# Editing a helical minibinder against a CBM-cenC domain protein

The target was a CBM-cenC domain-containing protein from a Phycisphaeraceae bacterium. Its binding site combined strands and neighboring loops, offering a largely hydrophobic patch bordered by charged groups and exposed backbone.

Target sequence: MANHLWAALAALTTFAVAGTSWAGVNLVFNGGFEQGFAGWNVPPNAPPGNPNAANFQTPTDSPHSGLRYAQLSSTPLLFISQGVQGTVPGTEYELEFWLRRVLNTPGRFMVRWEAQTVFDQFVLLPDNTSWHQFSIPLASNFSGSFLEFGQMTFPNEFHIDSISVRQVPSPSAVPLFAIGGLIVFRRRR

The binder had 63 residues and met this site with two helices.

Starting binder: MKKMSKELKKFLKKRSKELRKNFKKLKKNGKSQEEVNKYMEKLQNKFKKEYLKLVKKLKKEEK

In silico complex, binder last:
């Protein structure tokens, strides 16, 4: 109720007929990892000789945003996860996040939303110095939606930062120029 | 121990290169995402098993 009225008020000042604001509220708590893993369910770390080896950290060297990012490294497929609050059934959202790699080798990366797999690929990023944007359309069937990032990175690791889930603005307010984000990992040079 | 670190690094470098080569070959040959996932998962699991055996072997030699 209040979120709907708040969004409608903003839309009336900018888009009296056209719809909602371009930049919806980010529903992900601590998506930039500035508070470490606060708000995230994180598997325990385990040393490299272990079949369940995992090294989840929030380092400070060259984040995409703020001062921290999350390092995800594991031998098995393991997930960090969060119950995203404030989703509205029947509403479309956009999940955005940025990835970086360490080694020049593919690693498995998976995204689940409301218990459905919405991304599952071996990912080979073009370099290990740049952050690469990913954008995944989501639809909510629930009030409150479980978000999971799975990875099986051996022998690599992924860095992830700047995670957001925002309501998709009205089509009349959004030009069709932002599609290239899902292709970015195929960078020319 | 220097020897153990060198052997693990050598193993990881070799298997990383193999993972990359196979991934690129599958994509170049137009394999579906499901086919790529299936093949690459098997290959990665094979490397994980080999890695764990190598770590165990090297720890025995260190004792």
């Amino acid at each position: 109720m209040a979120n709907h009225l708040w969004a409608a008020l903003a839309a009336l000042t900018t888009f009296a007929v056209a719809g909602t604001s371009w930049a919806g509220v980010n529903l992900v708590f601590n998506g930039g990892f500035e508070q470490g893993f606060a708000g995230w369910n994180v598997p325990p770390n385990a040393p490299p000789g272990n079949p369940n080896a995992a090294n989840f950290q929030t380092p400070t060297d060259s984040p995409h945003s703020g001062l921290r990012y999350a390092q995800l490294s594991s031998t098995p497929l393991l997930f960090i996860s969060q119950g995203v609050q404030g989703t509205v059934p029947g509403t479309e959202y956009e999940l955005e996040f940025w990835l970086r790699r360490v080694l020049n080798t593919p690693g498995r990366f998976m995204v689940r939303w409301e218990a459905q797999t919405v991304f599952d690929q071996f990912v080979l990023l073009p370099d290990n110095t740049s952050w690469h944007q990913f954008s995944i359309p989501l639809a909510s069937n629930f009030s409150g939606s479980f978000l999971e990032f799975g990875q099986m990175t051996f022998p690599n690791e992924f860095h992830i930062d700047s995670i957001s889930v925002r309501q998709v603005p009205s089509p009349s307010a959004v030009p069709l120029f932002a599609i290239g984000g899902l292709i970015v990992f195929r960078r020319r040079r | 121990m220097k020897k153990m670190s060198k052997e693990l690094k050598k193993f990881l470098k070799k298997r990383s290169k193999e993972l990359r080569k196979n991934f690129k070959k599958l994509k170049k040959n137009g394999k579906s995402q499901e086919e790529v996932n299936k093949y690459m998962e098997k290959l990665q699991n094979k490397f994980k098993k080999e890695y764990l055996k190598l770590v165990k072997k090297l720890k025995k030699e260190e004792k």

All complexes described here were modeled, and the binding outcomes were predicted from them rather than measured. Each round edited the best design so far, called the reference, and was judged against it.

## The two helices on the site

Round 1 tried S16A/R20H/Q33K. On the first helix, binder S16 made a backbone hydrogen bond to target T105, and R20 bonded to the backbone of target N104. On the second, Q33 lay against target Q121. The edits were predicted to diminish binding and were dropped. Both hydrogen bonds and the Q121 contact survived, but H20 leaned on target L124 and binder L19 lost target P106, which may indicate a poorer seat for the first helix.

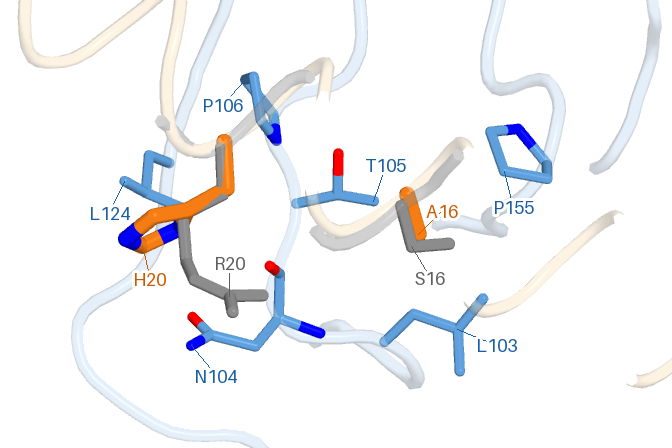
R20H and S16A are shown near target N104, T105 and L124, with old side chains gray, new ones orange and target residues blue. In every panel, a dashed line is a polar contact in that particular model; the text counts only contacts that most of the models share.

Round 2 introduced Q44V/K48H on the second helix. Binder Q44 hydrogen-bonded to the backbone of target M152 and F154, while K48 bonded to the backbone of target T75 and touched F154. The pair gave a predicted gain and became the reference. Those hydrogen bonds disappeared, but V44 nestled among target F122, M152 and F154, and H48 stayed against T75 and F154. A compact nonpolar side chain plausibly suited this greasy patch better than an amide, though neither edit was tested alone.

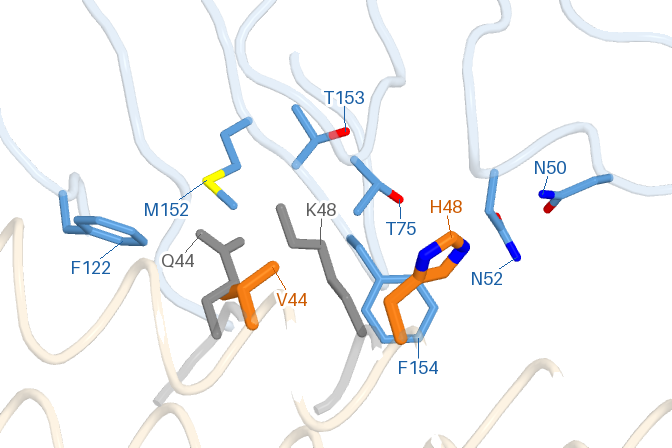
Q44V and K48H are shown with target T75, F122, M152 and F154.

## The hydrophobic patch and its charged edge

Round 3 made M40Y/F47T. Binder M40 rested on target F122, and F47 only grazed target F154. A large predicted loss followed, so the reference stood. Y40 reached target P106 as well as F122, and T47 met F154, but binder L19 lost P106 and V44 lost F122. The rigid tyrosine ring may have disturbed its neighbors where flexible methionine had fitted among them.

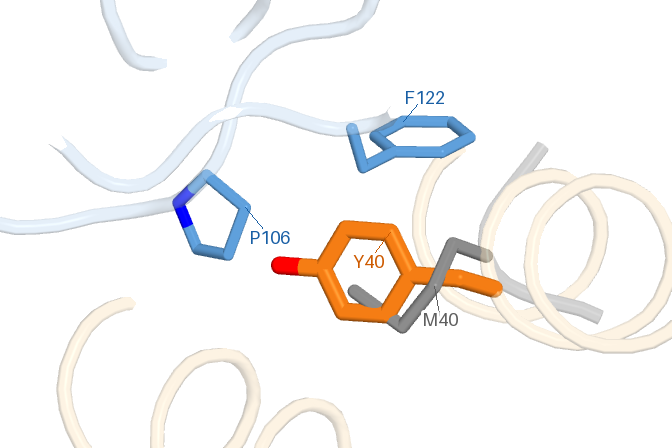
M40Y is shown beside target P106 and F122.

Round 4 tested N45V/Y51H. Binder N45 brushed target T75 and M152, and Y51 leaned on target F154. The edits were predicted to be harmless but offered no advantage and were not kept. H51 retained the F154 contact and V45 remained peripheral, suggesting that a smaller ring could serve at position 51.

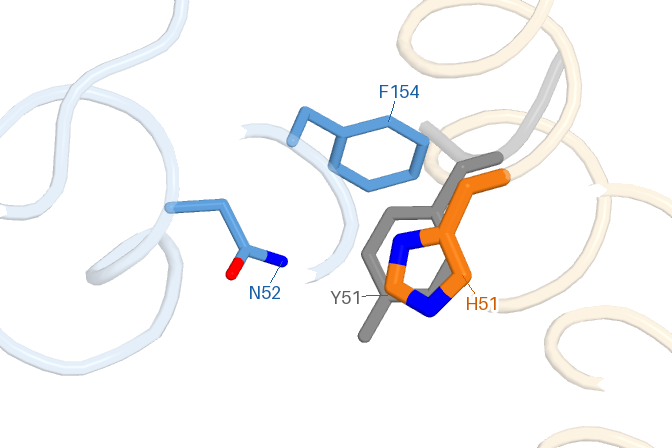
Y51H appears with target N52 and F154.

Round 5 combined R20Q/E41K. Binder R20 bonded to the backbone of target N104, while E41 formed a salt bridge with target R108 and touched M152. This combination was expected to reduce affinity and was set aside. Q20 kept the hydrogen bond, whereas K41 placed a positive charge beside R108. Exchanging attraction for repulsion was the likelier cause.

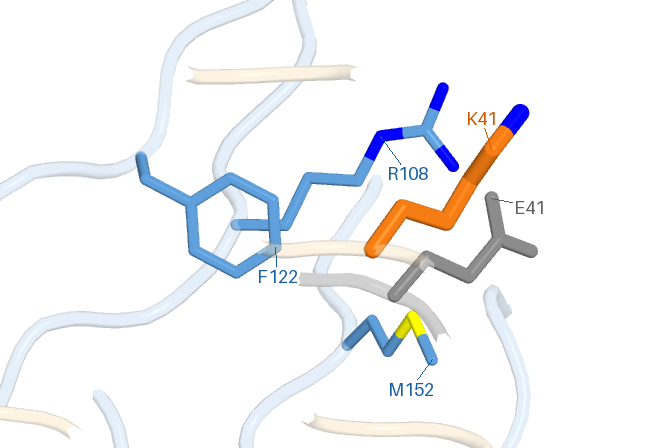
E41K is shown near target R108, F122 and M152.

Round 6 brought E41L/V44K/H48N. Binder E41 paired with target R108, V44 sat among target F122, M152 and F154, and H48 touched target T75 and F154. The set was predicted to be very harmful and was discarded. The variant could not be placed reliably on the target, so its contacts were unknown. Removing a salt bridge while pushing a charge into a hydrophobic patch could explain the result.

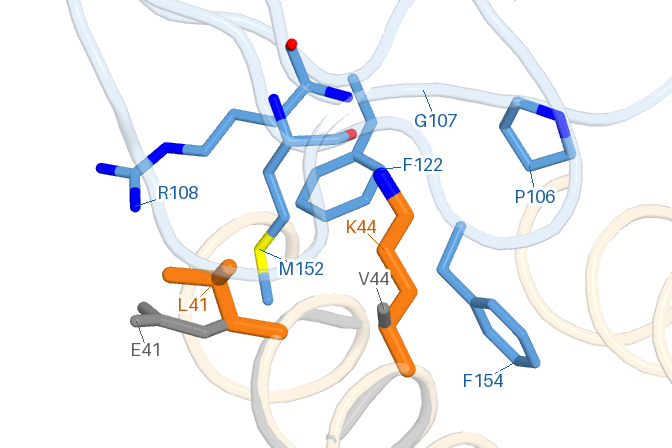
V44K and E41L are overlaid on the reference pose near target R108, F122, M152 and F154.

## Around the strand bearing target F122

Round 7 applied N37Q/M40Q. Binder N37 hydrogen-bonded to the backbone of target D120 and F122, and M40 lay on F122. These edits were expected to hurt greatly and were not retained. Q37 still bonded to D120 but lost the bond to F122, although both glutamines touched that residue. Two polar amides may have made poor partners for its aromatic ring.

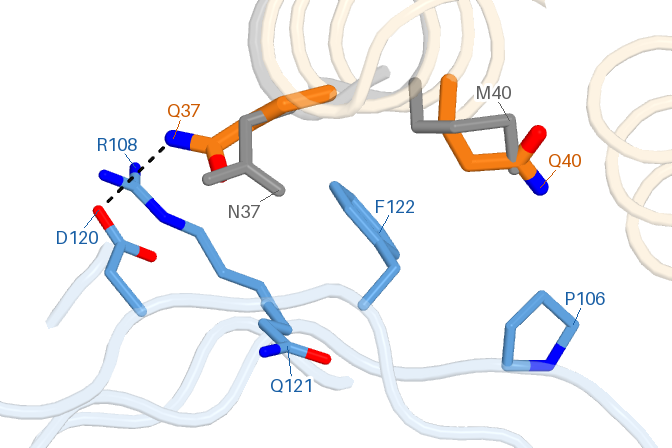
N37Q and M40Q appear alongside target D120, Q121 and F122.

Round 8 tried V36A/N37H. Binder V36 had no lasting target contact, while N37 held the backbone of target D120 and F122. The result was a large predicted loss, leaving the reference unchanged. No dependable bound arrangement emerged. Histidine may have fitted the strand poorly, or alanine may have weakened the binder's own packing, but there were no contacts to settle the question.

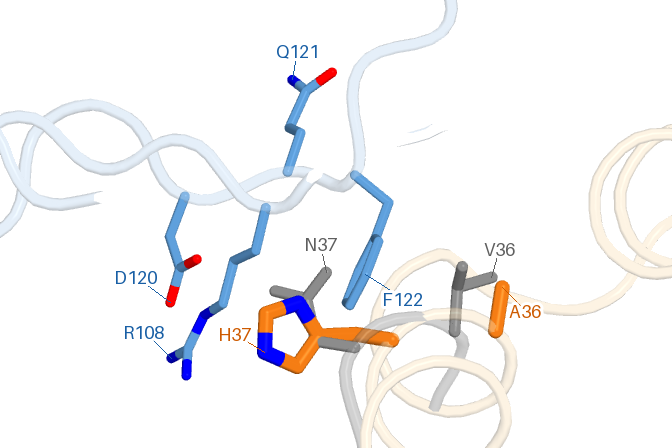
N37H and V36A are shown with target R108, D120, Q121 and F122.

Round 9 tested F23K/E41K. Binder F23 lay among target P106, F122 and L124, and E41 paired with target R108. The lysines were predicted to diminish binding sharply and were dropped. The binder's position became uncertain. E41K had already featured in a milder loss, so replacing a hydrophobic ring with another charge probably added to the damage.

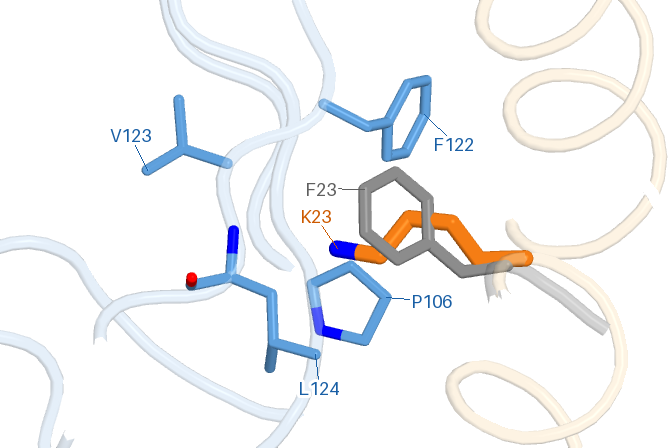
F23K is overlaid on the reference pose beside target P106, F122 and L124.

Round 10 made Q33N/M40W/L52Q. Binder Q33 touched target Q121, M40 rested on target F122, and L52 skimmed target N50. The set was expected to reduce affinity severely and went no further. Modeling gave no trustworthy placement. As with tyrosine and glutamine, replacing M40 accompanied a large loss, suggesting a need for a flexible nonpolar side chain there.

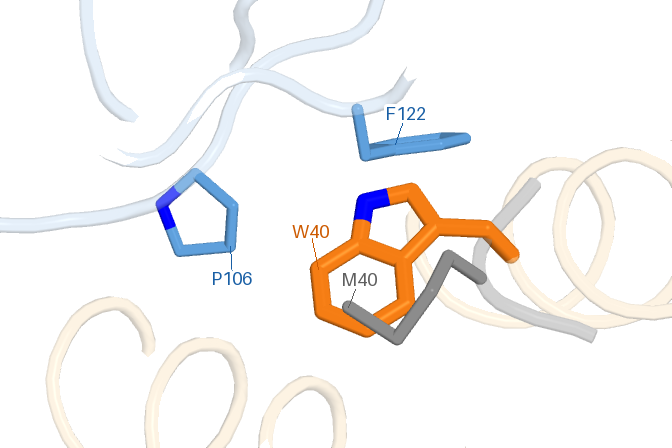
M40W appears next to target P106 and F122.

## The loops facing the first helix

Round 11 introduced L12K/R15V/S16A. Binder L12 touched target F154, R15 had no persistent contact, and S16 by then only brushed target L103, T105 and P155. The trio was predicted to boost binding and joined Q44V/K48H in the reference. K12 and V15 both met target P155, while A16 settled against L103 and T105 and made a backbone hydrogen bond to T105. The helix seemed to fit these loops more closely. Credit could not be divided, and S16A had also been part of the loss in round 1.

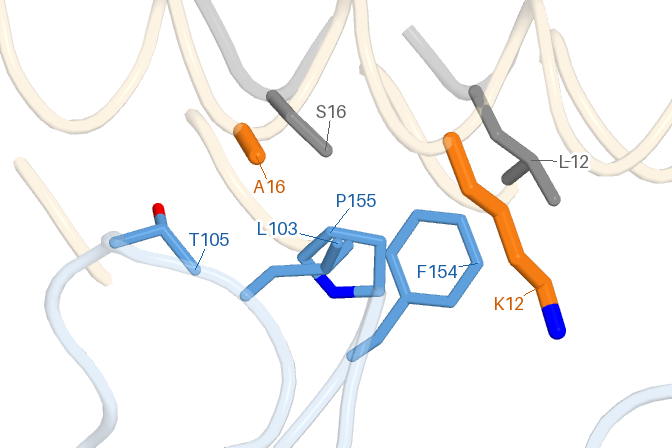
S16A and L12K are shown with target L103, T105, F154 and P155.

Round 12 tried L19H/F47N. Binder L19 lay against target P106, and F47 had only a glancing contact with target F154. Predicted binding stayed about the same, and the edits were not adopted. H19 kept P106. Hydrogen bonds appeared elsewhere, to target N50 and N52, while some packing against P51 and F154 was lost, perhaps an even trade. This tolerance at position 47 also cast suspicion on M40Y in round 3.

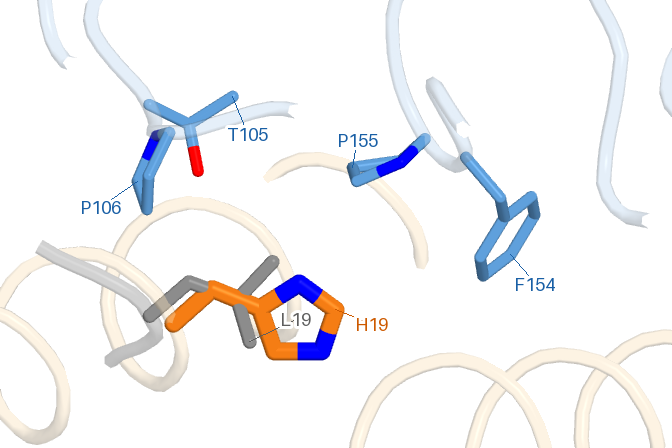
L19H appears among target T105, P106, F154 and P155.

Round 13 tested A16G/Q33Y. Binder A16 touched target L103 and bonded to T105, and Q33 lay on target Q121. The pair was expected neither to help nor to hurt, so the reference remained. G16 made only faint contacts and Y33 kept Q121. A new contact between binder L19 and target T105 may have helped offset the missing methyl group.

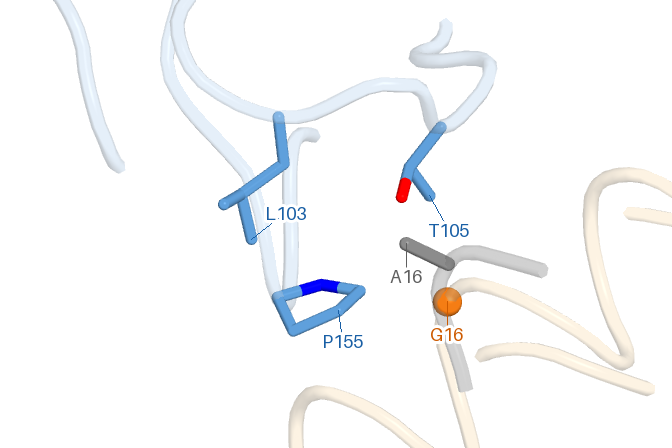
A16G is shown near target L103, T105 and P155.

Round 14 applied K12E/L19P/V44P. Binder K12 touched target P155, L19 touched target P106, and V44 occupied the hydrophobic patch. The edits were predicted to be severely harmful and were discarded. No reliable complex was obtained. Proline lacks the amide hydrogen that a helix uses for its internal bonds, so placing one in each helix probably disrupted the scaffold.

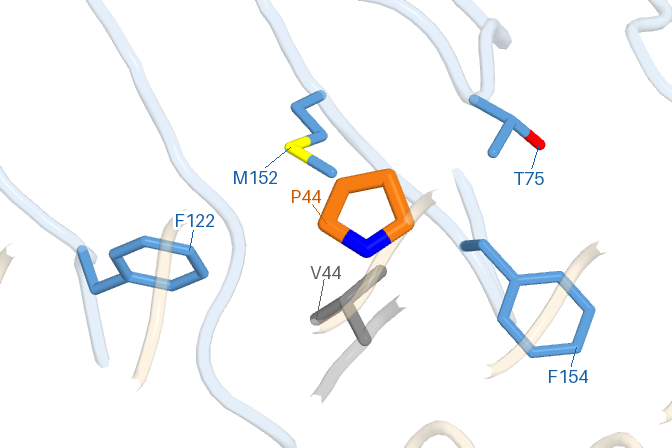
V44P is overlaid on the reference pose near target T75, F122, M152 and F154.

Round 15 made A16N/Q33T. Binder A16 sat against target L103 and T105, and Q33 against target Q121. There was no clear predicted gain or loss, and the reference was kept. N16 touched T105 and P155 without the backbone hydrogen bond, and T33 still met Q121. As in round 13, that bond appeared dispensable.

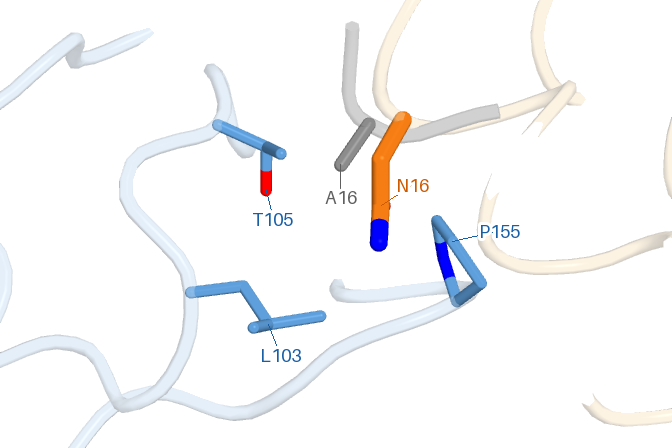
A16N appears beside target L103, T105 and P155.

## The flanks of the patch

Round 16 combined L19N/F23W/L52R. Binder L19 touched target P106, F23 lay among target P106, F122 and L124, and L52 met target P51. The set was predicted to be harmless, though it was not carried forward. N19 and R52 made only marginal contacts, but W23 kept P106 and L124 and bonded to the backbone of F122. Unlike lysine, tryptophan offered a broad aromatic face, which likely preserved this position's role.

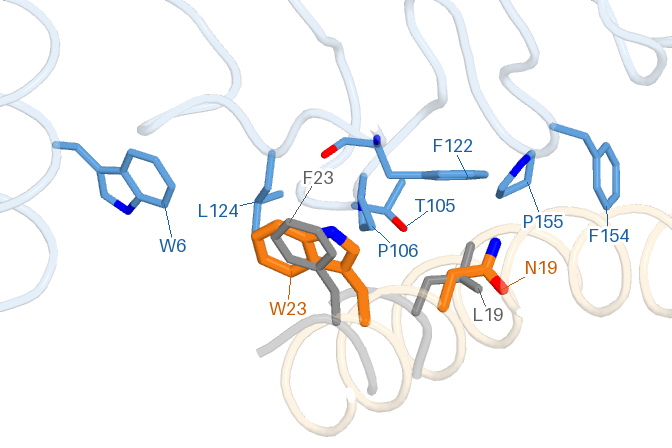
F23W and L19N are shown with target T105, P106, F122 and L124.

Round 17 tried K12Y/Q33N/N37L. Binder K12 touched target P155, Q33 touched target Q121, and N37 bonded to the backbone of target D120 and F122. Expected affinity hardly changed, and the reference stood. L37 traded those bonds for packing against target R108, D120, Q121 and F122. N33 picked up the D120 backbone, and Y12 bonded to target N52. Together these may have compensated, suggesting that N37 was replaceable in a suitable context.

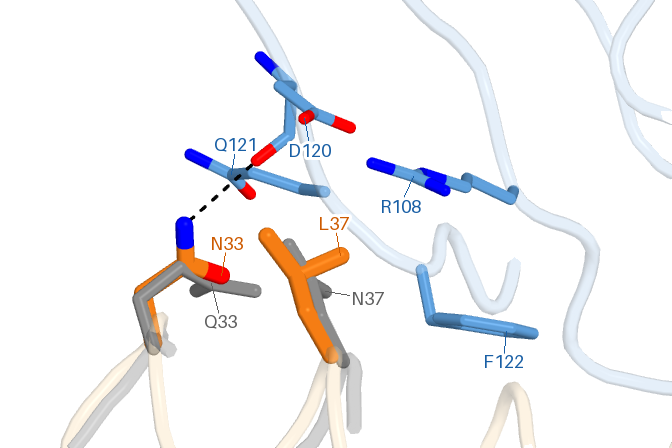
N37L and Q33N appear alongside target R108, D120, Q121 and F122.

Round 18 introduced L19W/H48F. Binder L19 rested on target P106, while H48 bonded to the backbone of target P51 and touched P51, T75 and F154. The pair was expected to hurt binding greatly and was dropped. Its placement was too uncertain to yield contacts. Tryptophan may have been too bulky where histidine and asparagine had been tolerated, and phenylalanine could not offer histidine's side-chain hydrogen bond.

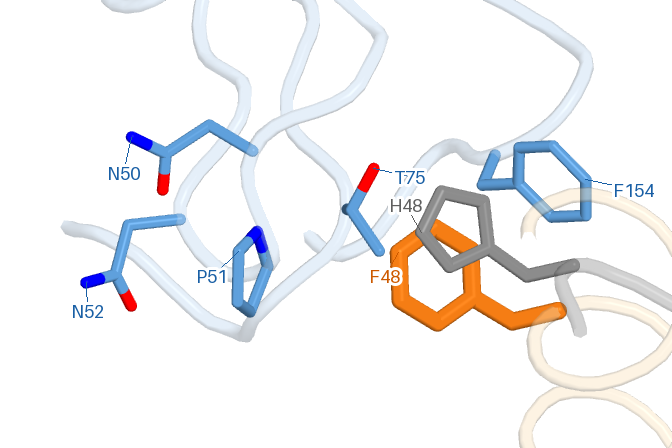
H48F is shown near target P51, T75 and F154.

## What this target wants from a binder

The best design was the reference from round 11, carrying L12K/R15V/S16A/Q44V/K48H. It showed a large predicted gain over the start, and its interface was modeled with confidence.

Final binder: MKKMSKELKKFKKKVAKELRKNFKKLKKNGKSQEEVNKYMEKLVNKFHKEYLKLVKKLKKEEK

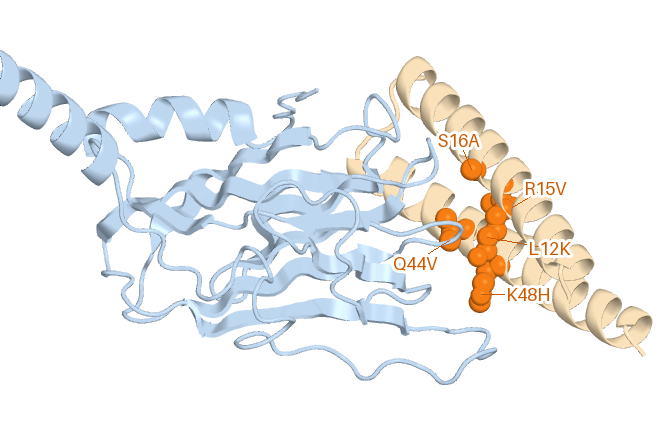
The whole final complex is shown with the target pale blue, the binder pale orange and side chains that differ from the start as orange spheres.

Because edits always came in groups, preferences at single positions remained inferences. The predictions favored nonpolar cover for target P106, F122, M152 and F154, supplied by an aromatic ring at binder position 23, methionine at 40 and compact valine at 44. Around that core, they favored glutamate at 41 opposite target R108, histidine at 48, and asparagine at 37 along the strand, although leucine served there alongside other edits. On the first helix, binder K12, V15 and A16 were favored as a set against the target's loops. Binder positions 16, 33, 45 and 51 tolerated some variety.

The predictions argued against lysine at binder positions 23, 41 and 44, aromatic or polar replacements for M40, and proline within the helices. Glutamine or histidine at 37, and larger aromatics at 19 and 48 together, also accompanied large predicted losses.